User: The target is a 4'-phosphopantetheinyl transferase superfamily protein from Actinomycetota.

Target sequence: MRDVLARTPGMIDRLFCSGEQAYAETSADPARPYAARFAAKEAVLKSLGLGLGGMRFTEIEVVRFADGHPELVLHGEAADVAKTHGAGRFLISLSHTDTLAQAMVVALAS

Starting antibody Fv, with heavy (HC) and light (LC) chains each numbered sequentially: VH: QVQLVQSGAEVKKPGSSVKVSCKASGGTLSDYAVSWVRQAPGQGLEWMGRILPIFVSINYAQKFQGRVTITADKSTSTAYMELSSLRSEDTAVYYCARDNNIDGDPDEREDYWGQGTLVTVSS VL: DIQMTQSPSSVSASVGDRVTITCRASQGIGNHLAWYQQTPGKAPKLLIYAASKLQSGVPSRFSGSGSGTDFTLTISSLQPEDFATYYCQQLLSEPLTFGPGTKVDIK

Predicted structure:
């Protein structure tokens, strides 16, 4: 993960919005929060039955609040796509090990 | 210029497994989606699954779930598709394809295909 | 899974003819639709993506239209190299299913 991210600097800008990048870069190992955010975005797509091309990844934002809990915020066209598929908001849980990042997402009508 | 080169044709017996390789030259696979698509003789195209190697993100068509394994080796820029418990109806040309449609809105689509690998399953 | 159908299954045409091929999705897919050309013994070649955008290097006689569930590929003036099989593919939801193909044969 870390080596690939270093070899593909434009990939970070394609997949993560500025807020996600700012959060990830506060970590001693930014690859971990990046992997967790990607897992969350993929889980959003799965919850709606969509493939990788179904939404712009920078428009699916994982936000950390002061108490440390994550929330999902969808922006722009991604929000419109979610609404068209019957989803008003999403619940999220993040976990990771040294080698694996996982996210669980539940789509809600409202 | 990116070129995807697949391993050669194989003849297999029913019940065995086959592993097809797909090597990128003049480019990389690690930050693209790599899909596997097959085509039985005289038939249409059938999507089998894909890997996004950067995050080790894999999805299979349900028809192949449990029989197909898709992997990638980043150090050699090679993807693999292994299909087990082969039957005669698995006789097909197997294609790999590299795709940049991983973020929902590429300004210009990149779509490179391997030359195909014929796998014949016969007793 | 999203099922894709194509019509006609085959067409006989002459050089210079206008050829229209249709593709239908079992549910709405927005503009997440691609068209491919395949000649015998070769891998598919991307012609159209996002329902209507022409891939680089593809002649302008090819065009795509439609959104939602109904899509059309048009070849405005058929050339000898266009005798092939044409496939649509939906790219909204995995599995990324293909239509059954439309064979364009010489008349």

Reply: All structures and binding effects here are a model's presumably reasonable guesses, not measurements.

User: The first round makes HC I54→L and S57→D. I54 packs against target V4 and M11, while S57 touches F38 and hydrogen-bonds to E42. What happens?

Reply: The variant is a poorer predicted binder. L54 keeps the same partners. D57 forms a salt bridge with target K46 but sits against E42, so charge repulsion may be the cost.

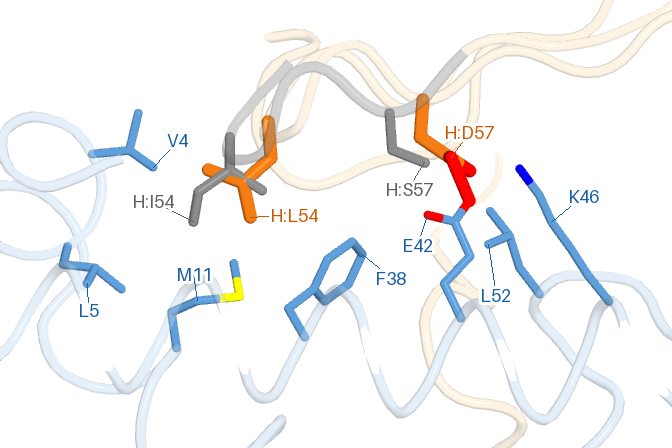
HC I54→L and S57→D near target M11, E42 and K46, with old side chains gray, new ones orange and target residues blue. Here and below, any dashes link polar atoms that lie close in one sampled model; only those that persist from model to model count as bonds in the text.

User: What about HC F55→W with LC S93→T and E94→T? F55 lies against target M1, L15, F16, A35 and F38. S93 hydrogen-bonds to the target's G49 backbone, and E94 touches G51.

Reply: That is a much poorer predicted binder, with no reliable placement on the target. Tryptophan may be too bulky for that hydrophobic patch, though the LC substitutions could also matter.

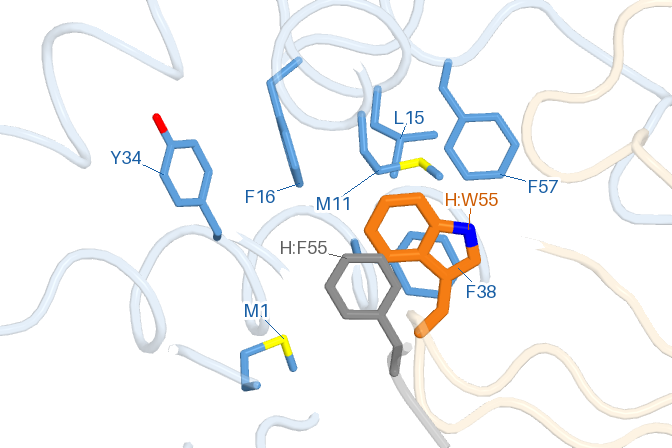
HC F55→W overlaid on the earlier pose, among target L15, F16 and F38.

User: And LC H32→Q, S93→Q and E94→I? H32 grazes target G53 and G54, beside the stretch that S93 and E94 contact.

Reply: A far poorer predicted binder results. Its position is uncertain, so contacts cannot explain why.

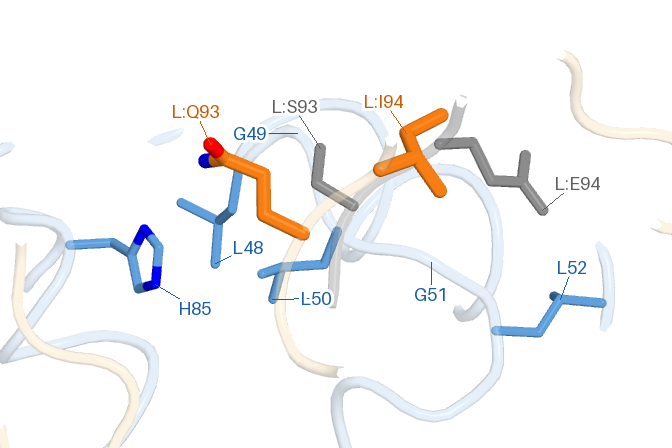
LC S93→Q and E94→I beside target G49, L50 and G51.

User: Next come HC I102→A and G104→H. I102 packs against target M11, and G104 brushes L52, G53 and M55.

Reply: This is a poorer predicted binder. A102 touches target L52 instead of M11, and H104 makes only glancing contacts. HC D31 gains a salt bridge to target R14, but HC N100 loses its hydrogen bond there and HC D105 its salt bridge to target R56. The loop probably settles less favorably.

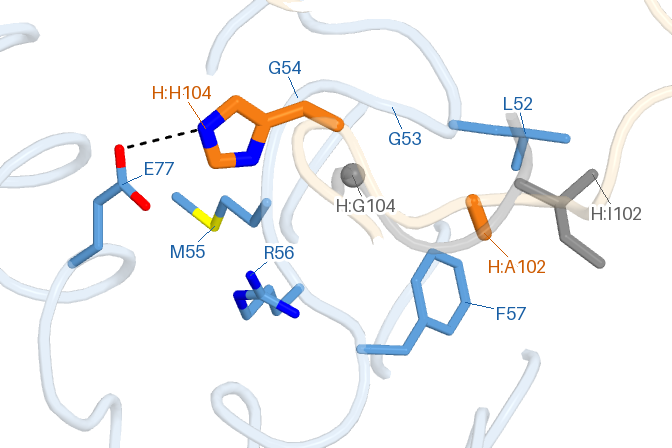
HC I102→A and G104→H near target L52, G53 and R56.

User: Suppose HC R50→S and I102→V join LC E94→Y? R50 forms a salt bridge with target E42 and touches L52; the others contact target M11 and G51, respectively.

Reply: They make a much poorer predicted binder, without a dependable pose. Removing arginine's charge and bulk may contribute, but its effect is not isolated.

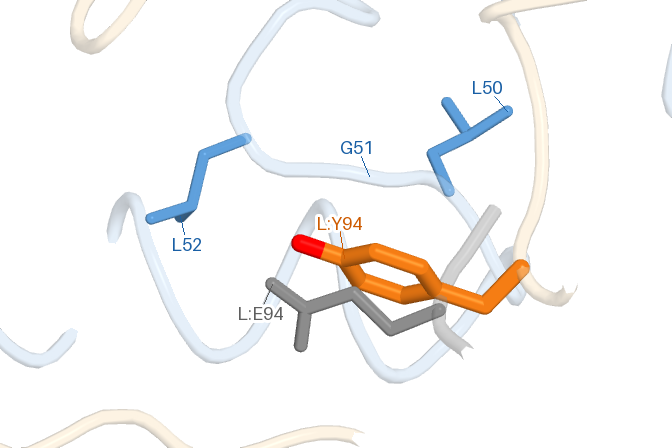
LC E94→Y beside target L50, G51 and L52.

User: How about HC I102→L and G104→L with LC H32→Y? I102 rests on target M11, while G104 and H32 skim the loop around target G53.

Reply: Again the variant is a far poorer predicted binder, and the model cannot place it. Both replacements of HC G104 accompany losses, so the loop may need glycine's flexibility.

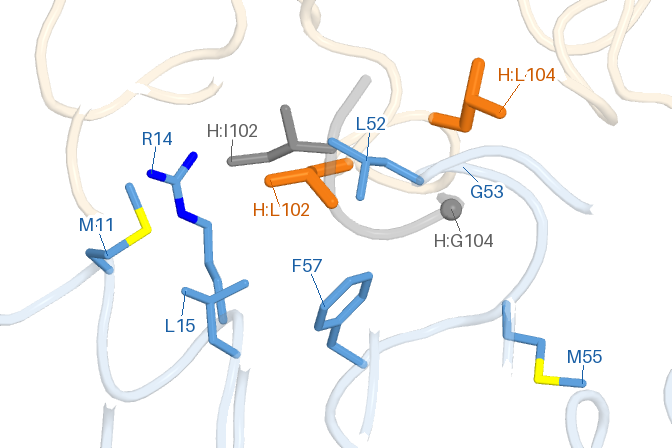
HC I102→L and G104→L near target M11, L15 and G53.

User: Now HC S30→D and F55→Y, plus LC S93→T. S30 grazes target V4, F55 fills the patch around F38, and S93 bonds to G49.

Reply: It is a poorer predicted binder, with an uncertain pose. Tyrosine's hydroxyl might sit badly among hydrophobic side chains.

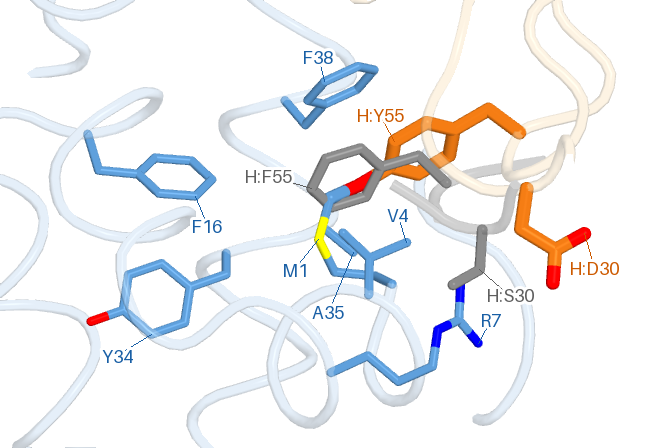
HC S30→D and F55→Y near target V4, F16 and F38.

User: What of HC D31→Y, L52→F and D105→G? D31 touches target T8 and M11, HC L52 meets target F38 and L52, and D105 forms the salt bridge with R56.

Reply: The result is a much poorer predicted binder that finds no convincing pose. The added rings may crowd the interface, and glycine cannot keep the salt bridge.

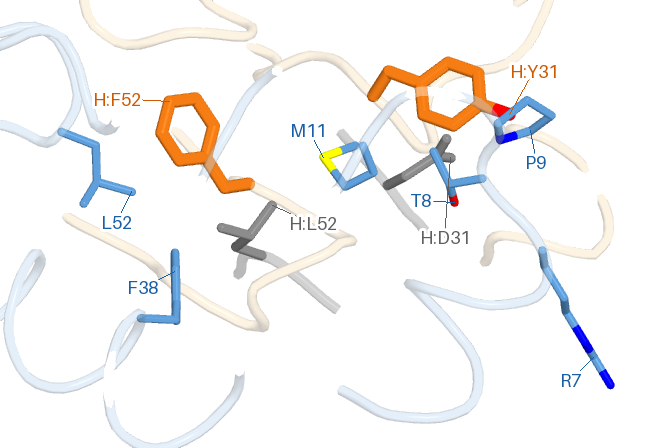
HC D31→Y and L52→F near target T8, M11 and F38.

User: And HC F55→Y and D103→E with LC L92→E? F55 occupies the target's F38 patch, D103 forms a salt bridge with R14, and L92 touches L50 and bonds backbone-to-backbone with G51.

Reply: This too is a far poorer predicted binder, with no trustworthy placement. Making hydrophobic contacts more polar at HC 55 and LC 92 is a plausible cause.

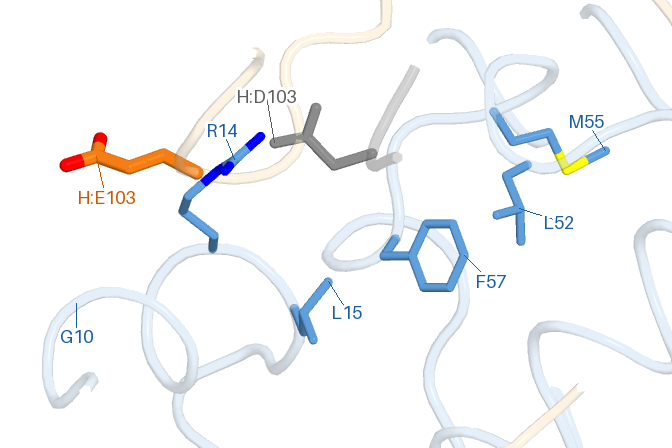
HC D103→E overlaid on the earlier pose, near target R14, L15 and F57.

User: Next are HC D31→E, where D31 touches target T8 and M11, and LC E94→F, where E94 touches G51.

Reply: The pair gives a better predicted binder and becomes the running best. E31 keeps its partners, F94 reaches target L52 as well as G51, and LC H32 settles onto target G53. The HC R50 salt bridge and LC S93 hydrogen bond disappear. Added hydrophobic packing may compensate, although isoleucine and tyrosine at LC 94 fared badly in other combinations.

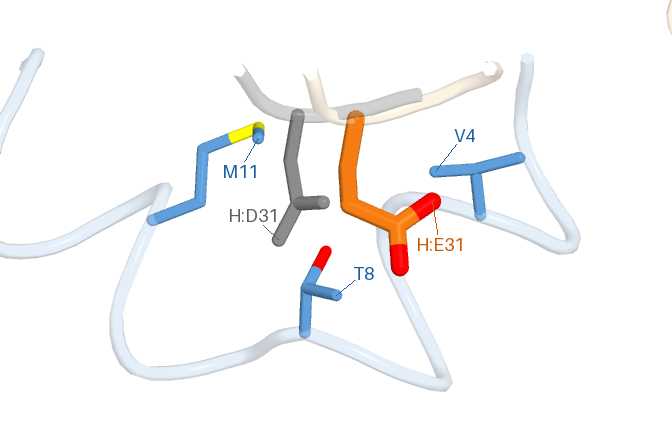
HC D31→E near target V4, T8 and M11.

User: On that design, what about HC N101→L and LC L92→W? N101 has no steady contact; L92 now touches target G53 and keeps its backbone bond to G51.

Reply: It is about as good a predicted binder, so neither substitution is kept. L101 reaches target L52, and W92 covers L50, G53 and G54 while retaining the bond. The extra contacts bring no clear gain.

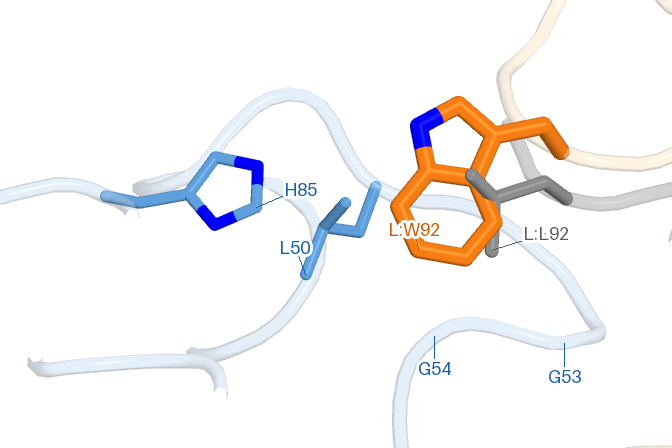
LC L92→W beside target L50, G53 and G54.

User: And LC L92→W with LC S93→F and HC D107→E? L92 sits at target G51 and G53, S93 now touches L50, and D107 has no steady partner.

Reply: This combination is a better predicted binder, and all three carry forward. W92 spreads over target L50, G51, L52 and G54, its backbone bond shifting to L52. F93 covers target G49 to G51, while E107 still lacks a steady contact. Broad rings probably suit this glycine-rich loop's exposed backbone, but the previous round suggests tryptophan's value depends on its companions.

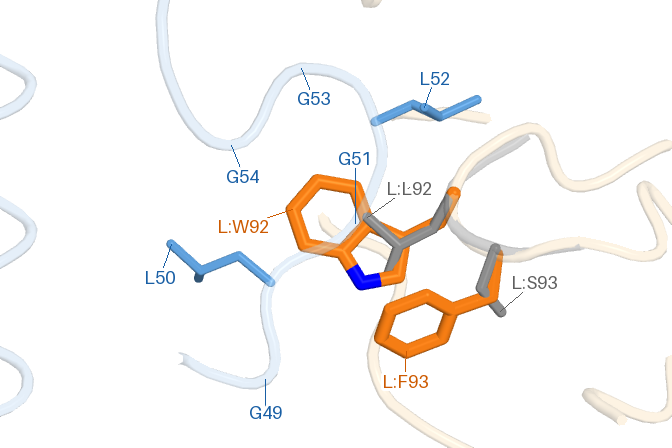
LC L92→W and S93→F along target G49 to G54, with the old binder overlaid on the new pose.

User: Then HC F55→I and LC F93→L? F55 now contacts target M11, L15, F16, Y34, A35 and F38, and F93 covers G49 to G51.

Reply: A better predicted binder emerges and becomes the running best. I55 touches target F16, Y34 and F38, and L93 only G51. HC L52 gains target M11, HC I102 gains R14, and HC N59 hydrogen-bonds to E42. Smaller hydrophobic side chains may let their neighbors seat better, consistent with the losses that accompanied tryptophan and tyrosine at HC 55.

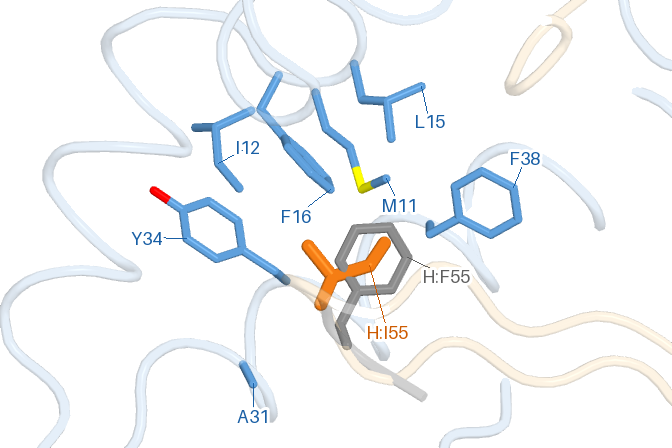
HC F55→I among target F16, Y34 and F38.

User: What about LC H32→Y and L93→G? H32 rests on target G53, and L93 on G51.

Reply: That is a poorer predicted binder. Y32 adds a hydrogen bond to the target's G53 backbone, but HC D103 loses its own bond there. G93 makes no steady contact, and LC W92 loses its packing against target L52. Leucine may have been supporting this arrangement.

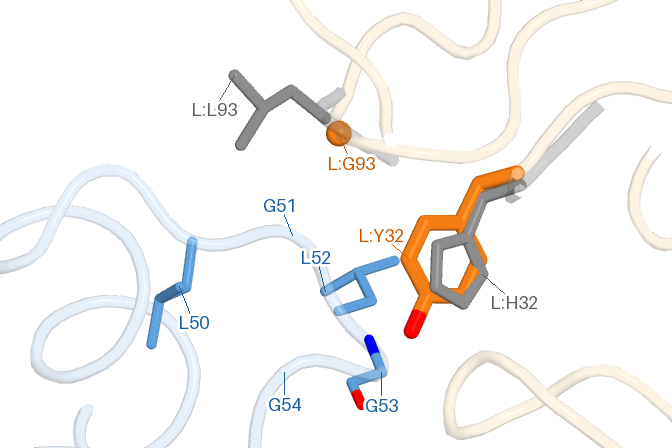
LC H32→Y and L93→G near target G51, L52 and G53.

User: And HC D105→E with P106→I? D105 no longer has a steady contact, and P106 just brushes target R14.

Reply: The variant is a much poorer predicted binder and cannot be placed reliably. Contacts offer little explanation; proline may hold the loop in shape.

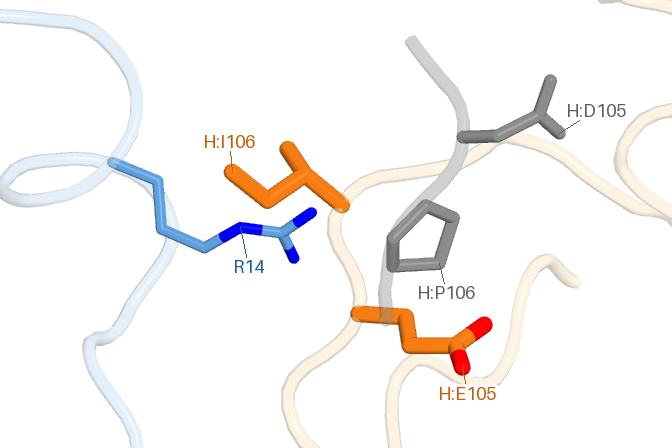
HC D105→E and P106→I overlaid on the earlier pose, near target R14.

User: Which design comes out best overall?

Reply: The one carrying HC D31→E, F55→I and D107→E with LC L92→W, S93→L and E94→F. It is a far better predicted binder than the start, with a confidently modelled interface.

Final sequences: VH: QVQLVQSGAEVKKPGSSVKVSCKASGGTLSEYAVSWVRQAPGQGLEWMGRILPIIVSINYAQKFQGRVTITADKSTSTAYMELSSLRSEDTAVYYCARDNNIDGDPEEREDYWGQGTLVTVSS VL: DIQMTQSPSSVSASVGDRVTITCRASQGIGNHLAWYQQTPGKAPKLLIYAASKLQSGVPSRFSGSGSGTDFTLTISSLQPEDFATYYCQQLWLFPLTFGPGTKVDIK

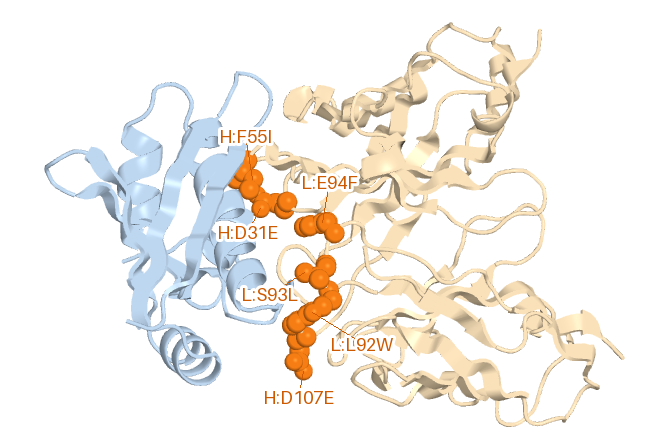
The final complex, with the target pale blue, the binder pale orange and side chains that differ from the start as orange spheres.

User: So what does this target want?

Reply: The predictions favor aliphatic side chains at HC 52, 54, 55 and 102, against the target's helical surface around M11, L15, Y34 and F38. Along the target's G49 to G54 loop, they favor LC W92, L93 and F94, with LC H32 alongside. Polar contacts complete the interface: HC D103 and N100 with target R14, HC N59 with target E42, and HC E31 with the target's M11 backbone.

They disfavor negative charge beside target E42, larger or more polar rings at HC 55, glycine at LC 93, and replacing HC G104 or P106. Every round combines substitutions, so these preferences remain inferences.